Interface edits in a nanobody designed against a DUF4325 protein

The binder, a 115-residue nanobody, covers a surface of helices, strands and loops on a DUF4325 domain-containing protein from Pseudomonadota. Charged side chains dominate this patch, interspersed with methionine, histidine and tryptophan. All structures and binding effects here are model predictions, untested in any assay.

Target sequence: MSNKVICIAKNYSDTPAGRYYSDGSFSGERFREEFLYPALKDNEHVEINLDGTLGLGSSFLEEAFGGLIREKGMCLDDIKMKLEIISQRAVYKNRIWEYLEEAQLEKDR

Starting binder sequence: QLQLVESGGGLVQAGGSMRLSCAASRNIGDDVVGWHRQAPGKQRELVAKIYLDSTYYADSVKGRFTISRDNTKNTVYLQMNSLKVEDTAVYYCAAIPATGSDRYWGQGTQVTVSS

The two are predicted to dock like this:
Amino acid sequence: MSNKVICIAKNYSDTPAGRYYSDGSFSGERFREEFLYPALKDNEHVEINLDGTLGLGSSFLEEAFGGLIREKGMCLDDIKMKLEIISQRAVYKNRIWEYLEEAQLEKDR
Amino acid sequence: QLQLVESGGGLVQAGGSMRLSCAASRNIGDDVVGWHRQAPGKQRELVAKIYLDSTYYADSVKGRFTISRDNTKNTVYLQMNSLKVEDTAVYYCAAIPATGSDRYWGQGTQVTVSS
Repeated sequence: MSNKVICIAKNYSDTPAGRYYSDGSFSGERFREEFLYPALKDNEHVEINLDGTLGLGSSFLEEAFGGLIREKGMCLDDIKMKLEIISQRAVYKNRIWEYLEEAQLEKDR
Repeated sequence: QLQLVESGGGLVQAGGSMRLSCAASRNIGDDVVGWHRQAPGKQRELVAKIYLDSTYYADSVKGRFTISRDNTKNTVYLQMNSLKVEDTAVYYCAAIPATGSDRYWGQGTQVTVSS
């Protein structure tokens, strides 16, 4: 398939929280492992829609997205081609890309 | 700080061809550049994307549309062949700078495909 859309609020949780599986049912690690990374593997392009959530914490976002590089071995250039973040609140988009950039810098060390 | 200006749209018969241009106010060779379109009553959708040596195309246009760029002219193109009535939309150029996460949009160019 060429494109997959995941709405976090609809397809996962409107109150995602926590970093690891051990932190709760809707953590960043679970989202990455069960939704985000499989979608990126199986599709040429993935859109993640953040609208409709009641908030997105740094631990959730960093584990879900930064973990693509840190834990799954993806590189930032591939993620830039394959991933689109849809959000009416630019702060969340900015954080996600900052986390991805930081994860790539750490990987290159 | 980045300005994008689309051109090349207009009226074309189904089966025809058209080339859109997106002229940028600076070099965008390291930016993620895409064409989006919005048909009446529909949400804006990604049509094609180019970054470095890689391209992406939506299924609805794959094999018919080609995205390319000329970095000496700071311009990205969308060649549209075998046009269909359902390709009728306003086409927007978008770019995400190599640094930062802000997306910059052009004002759009209308493409109308008549049967």

Numbering is sequential along each chain and follows no antibody scheme. Initially, the binder's CDR1 and CDR2 loops cover target D77, K80 and M81, CDR2 and the framework meet E44 and H45, and CDR3 reaches E84, N94 and W97. Each mutant is built from and compared with the reference, the best design so far. Edits always name binder residues.

The first mutant combines T55A and Y57W in CDR2, where T55 grazes target M81 and Y57 grazes target S2. In the model, it seems to bind less strongly than the reference. Its placement is too uncertain to assign contacts, and the effect of trimming the threonine cannot be separated from that of enlarging the ring.

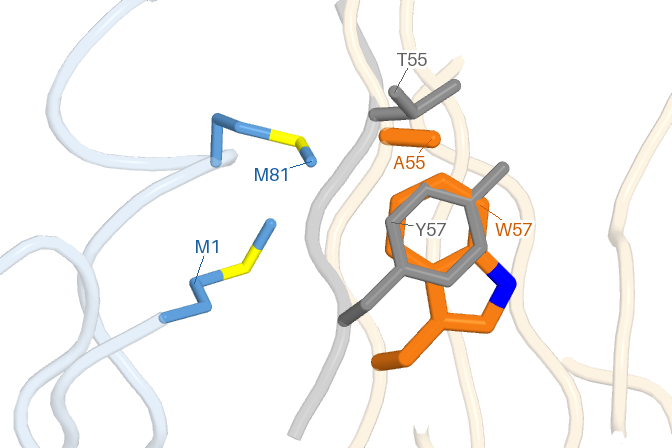
T55A and Y57W are shown with target M1 and M81, with old side chains in gray, new ones in orange and target residues in blue. Dashes in these pictures mark polar contacts in a single prediction; some don't hold up in repeat predictions, and the text doesn't count them.

T55W alone puts a large indole in place of the threonine at the fringe of target M81. Following this edit, the complex shows impaired predicted binding. No reliable arrangement emerges, but tryptophan may be too bulky for the position.

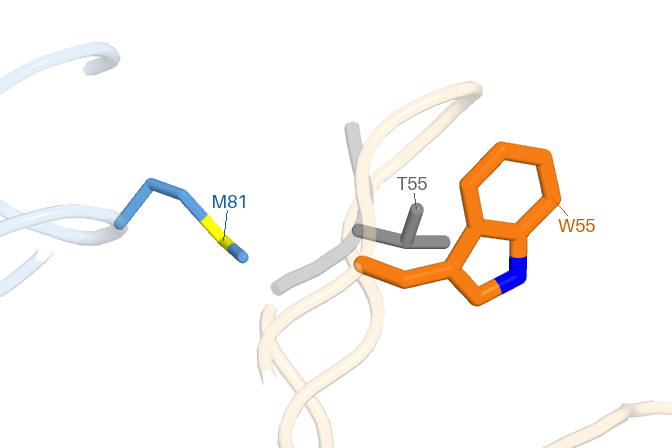
T55W is shown beside target M81.

V32Y replaces a CDR1 valine resting on target K80, while S101R replaces a CDR3 serine that hydrogen-bonds to target N94 and lies against N94 and W97. The prediction flags a possible affinity loss for the pair. The model cannot place this mutant securely, so either larger side chain, or the removal of the serine hydroxyl, could be responsible.

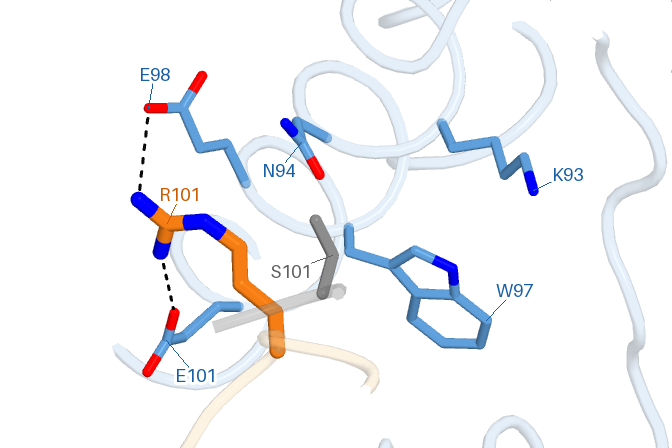
S101R is shown with target K93, N94, W97, E98 and E101.

T55V exchanges a hydroxyl for a methyl group on the residue that skims target M81. This mutant is predicted to bind about as strongly as the reference and is not carried forward. Valine keeps the same marginal contact and a similar branched shape, suggesting that the hydroxyl contributes little.

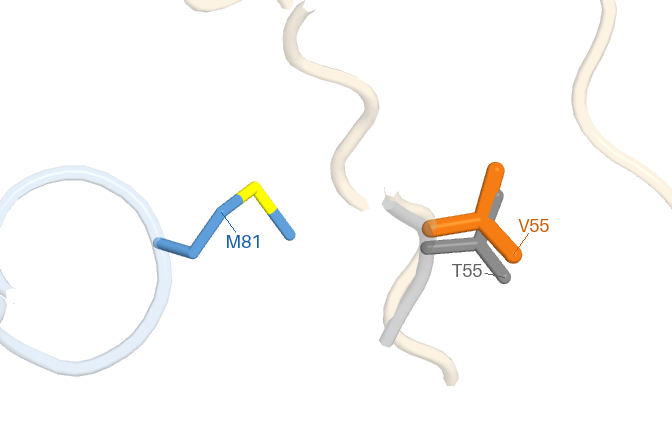
T55V is shown next to target M81.

Y56F removes the hydroxyl from a CDR2 tyrosine that lies against target S2, E44 and H45. After this edit, computed binding is weaker, and the binder has no well-defined position. The tyrosine makes no identified hydrogen bond to the target, so the cause is unclear, although a wholly nonpolar ring may suit these polar neighbors poorly.

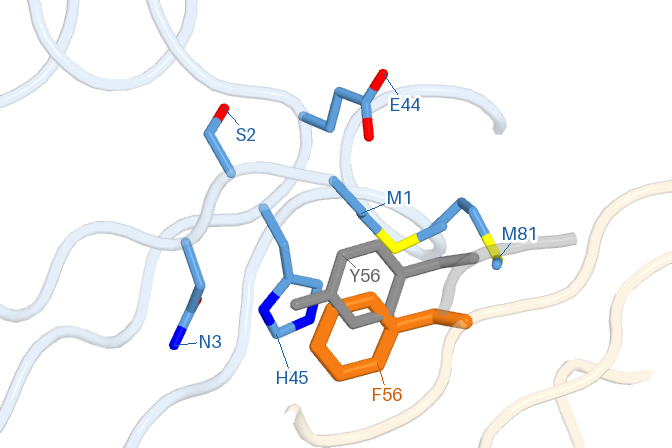
Y56F is shown among target M1, S2, N3, E44, H45 and M81.

L52H and T55L alter CDR2 residues in faint contact with target D77 and M81, respectively. The model points to little change in affinity, and the reference stays. H52 makes no lasting target contact, while L55 still brushes M81. Binder V32 gains contact with target M81, and binder I96 and P97 engage target K80, P97 through a hydrogen bond from its backbone. These gains may offset the loss of binder Y51's packing against target K80, S54's against M81 and S101's hydrogen bond to N94.

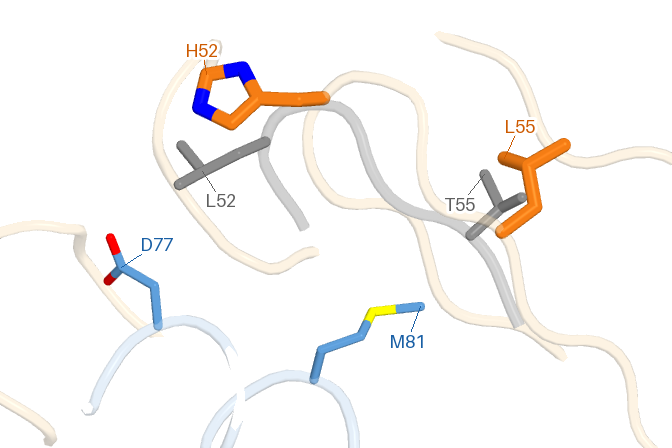
T55L and L52H are shown with target D77 and M81.

S54I substitutes a branched hydrophobic residue for the CDR2 serine nestled against target M81. The mutant appears to bind more weakly than the reference in the model. Its contacts are unresolved; isoleucine generally pairs well with methionine, but may lack room here.

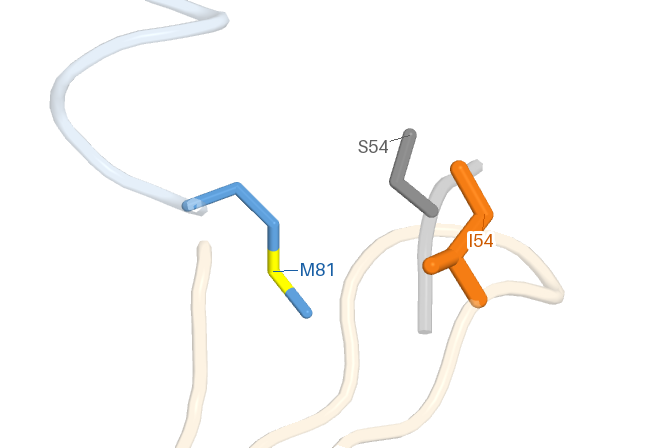
S54I is shown alongside target M81.

D102Y places an aromatic ring in CDR3, where the aspartate only brushes target N94. With this edit, predicted binding declines. The model yields no dependable geometry, and so faint an original contact does not explain the decline.

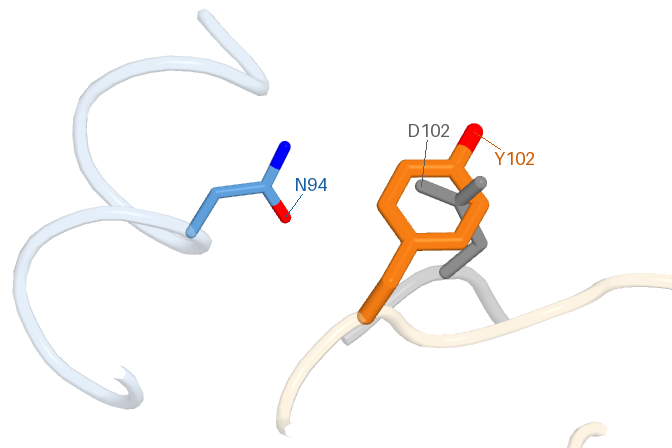
D102Y is shown with target N94.

L52H returns together with Y56W, changing the leucine at the edge of target D77 and the tyrosine against target S2, E44 and H45. The computed result signals a possible drop in affinity. No trustworthy contacts are available. Because L52H is tolerated alongside T55L, the bulky tryptophan is the likelier cause, though it is not tested alone.

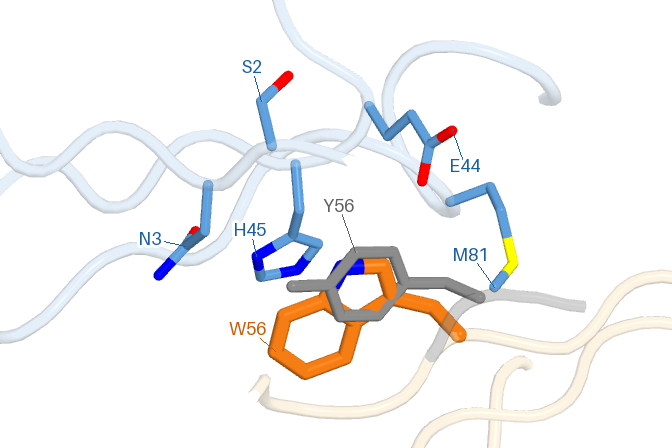
Y56W is shown with target S2, N3, E44, H45 and M81.

Y51L replaces a CDR2 tyrosine that hydrogen-bonds to target D77 and lies across D77, K80 and M81. This mutant is expected to bind less strongly than the reference. Its orientation is uncertain, but leucine offers neither a hydroxyl for the aspartate nor a flat ring for the lysine and methionine chains, which plausibly accounts for the loss.

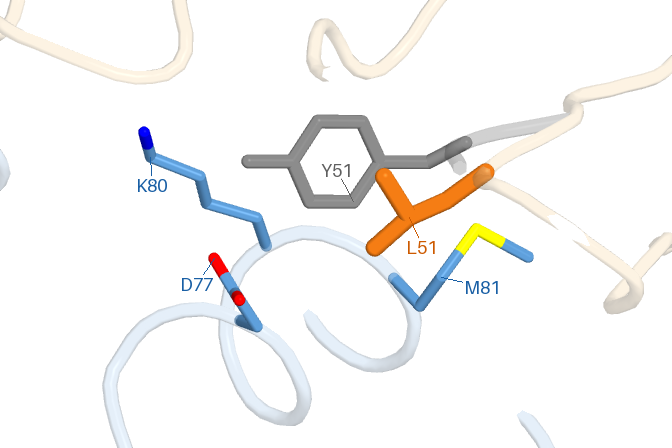
Y51L is shown with target D77, K80 and M81.

A98S adds a hydroxyl to a CDR3 alanine just within reach of target K80. Following the edit, modelled binding is essentially unchanged, and the alanine is retained. S98 hydrogen-bonds to K80 through its own backbone, so the added hydroxyl seems to offer little.

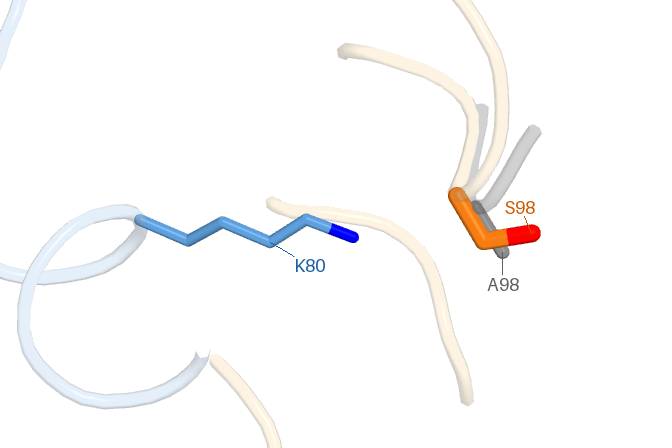
A98S is shown beside target K80.

Y51E and D102Q change the tyrosine spanning target D77, K80 and M81 and the aspartate bordering target N94. The model flags a possible loss of affinity and settles on no convincing binding mode. Glutamate lacks the ring and could be repelled by target D77, though removing the charge at binder position 102 may also matter.

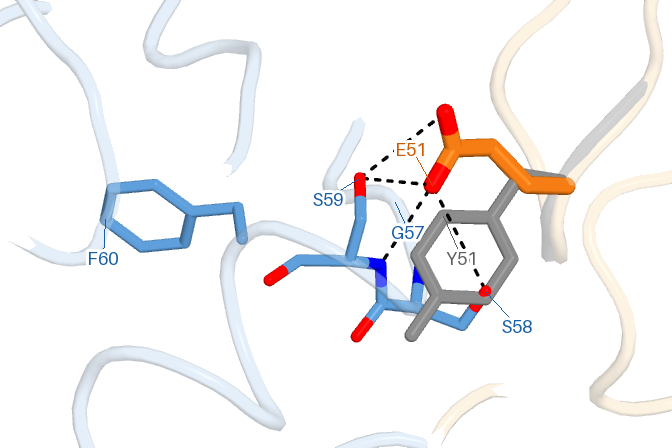
Y51E is shown with target G57, S58, S59 and F60, with the old binder superimposed on the new pose.

V32R and L52R introduce arginines where valine rests on target K80 and leucine grazes target D77. This mutant is predicted to bind far more strongly than the reference and replaces it. R32 keeps the packing against K80, hydrogen-bonds to that residue's backbone and extends to target W97. R52 forms a salt bridge with D77, while binder K49 loses its salt bridge to target E84. Arginine's reach and positive charge probably suit both the backbone carbonyl and the acidic side chain, but neither edit can be credited separately.

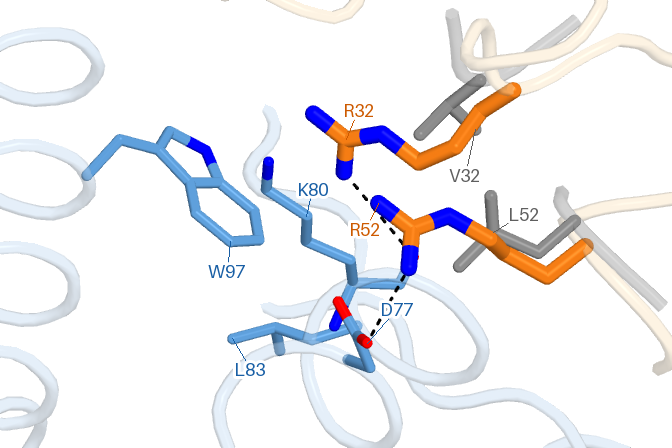
V32R and L52R are shown with target D77, K80, L83 and W97.

On this new reference, R32Q shortens the residue engaging target K80 and W97, and Y51G removes the side chain covering target D77, K80 and M81. The resulting complex shows severely impaired predicted binding, with no reliable placement of the binder. Both edits disturb the grip around K80, a likely cause, although their individual shares are unknown.

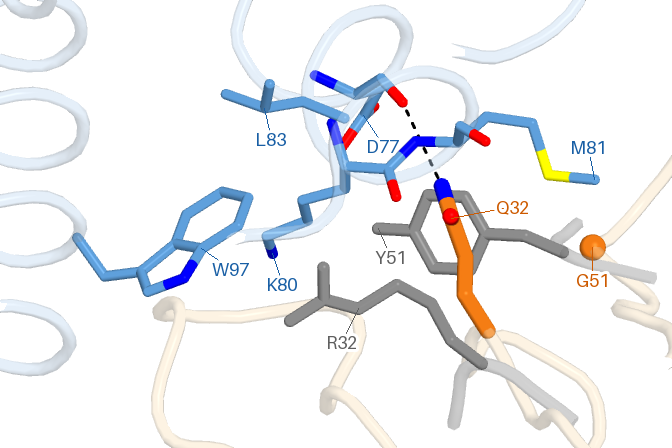
R32Q and Y51G are shown with target D77, K80, M81, L83 and W97.

Y51S and S54A shrink the tyrosine on target D77, K80 and M81 and the serine against M81. The prediction warns of a large possible affinity loss. The new contacts cannot be established, but serine is probably too short to stand in for tyrosine. That fits the other replacements of Y51, without excluding an effect of S54A.

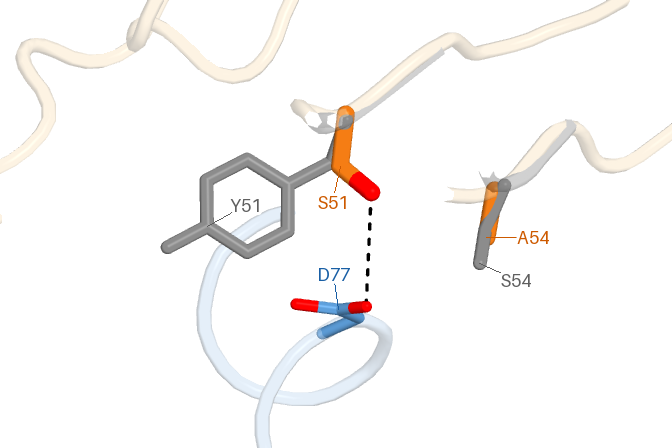
Y51S and S54A are shown with target D77, with the old binder overlaid on the new pose.

Y56A cuts the tyrosine lying against target S2, E44 and H45 back to a methyl group. The mutant seems, in the model, to bind more strongly than the reference, and the edit is kept. Binder A56 and L46 now rest on target M1, while binder R32 and K49 gain hydrogen bonds to the backbones of target L83 and E44, respectively. Binder K49 gives up its packing against target H45, and binder D59 its hydrogen bond to target S2. Removing the ring may let the target's N-terminus settle closer, which phenylalanine and tryptophan would not allow, although both were tried without R32 and R52.

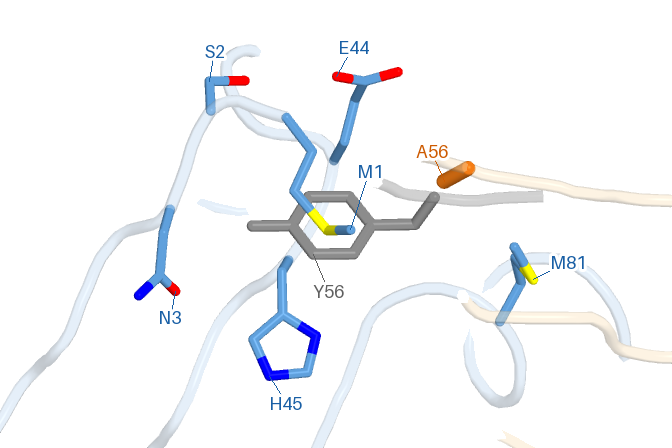
Y56A is shown among target M1, S2, N3, E44, H45 and M81.

The best design overall carries V32R, L52R and Y56A. It is predicted to bind far better than the starting binder, with moderate confidence in the modelled interface.

Final binder sequence: QLQLVESGGGLVQAGGSMRLSCAASRNIGDDRVGWHRQAPGKQRELVAKIYRDSTAYADSVKGRFTISRDNTKNTVYLQMNSLKVEDTAVYYCAAIPATGSDRYWGQGTQVTVSS

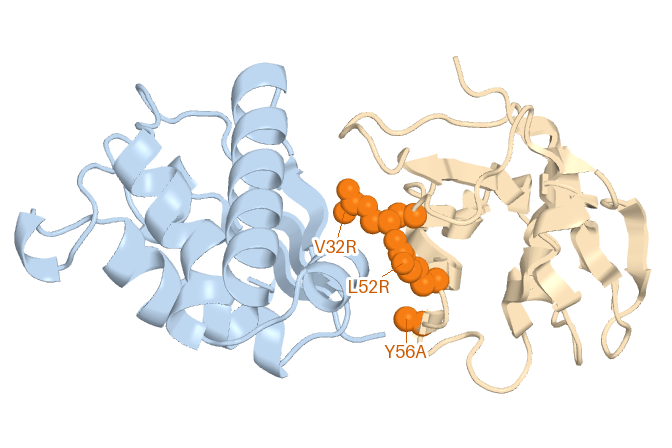
The final complex is shown with the target in pale blue, the binder in pale orange and the side chains that differ from the start as orange spheres.

The predictions favor a binder anchored on the helical surface formed by target D77, K80 and M81. Binder position 51 calls for tyrosine, whose ring supplies packing and whose hydroxyl can bond to D77. Long, positive arginines are favored together at binder positions 32 and 52, the first reaching target W97 and the backbones of K80 and L83, the second pairing with D77. Small residues suit binder positions 54 and 56: serine against target M81 and, with the arginines present, alanine against target M1. Around this core, the final model links binder K49 to target H45 and binder S101 to target N94 by hydrogen bonds, while binder K62, D102 and R103 form salt bridges with target E44, K93 and E84, respectively.

On the binder, the predictions argue against replacing Y51, and against isoleucine at 54, tryptophan at 55, tyrosine at 102 and phenylalanine, or probably tryptophan, at 56. Medium-sized aliphatic residues at 55 and serine at 98 appear tolerated but bring no predicted gain. Overall, the model prefers complementary charges and hydrogen bonds to the target's backbone over added hydrophobic bulk.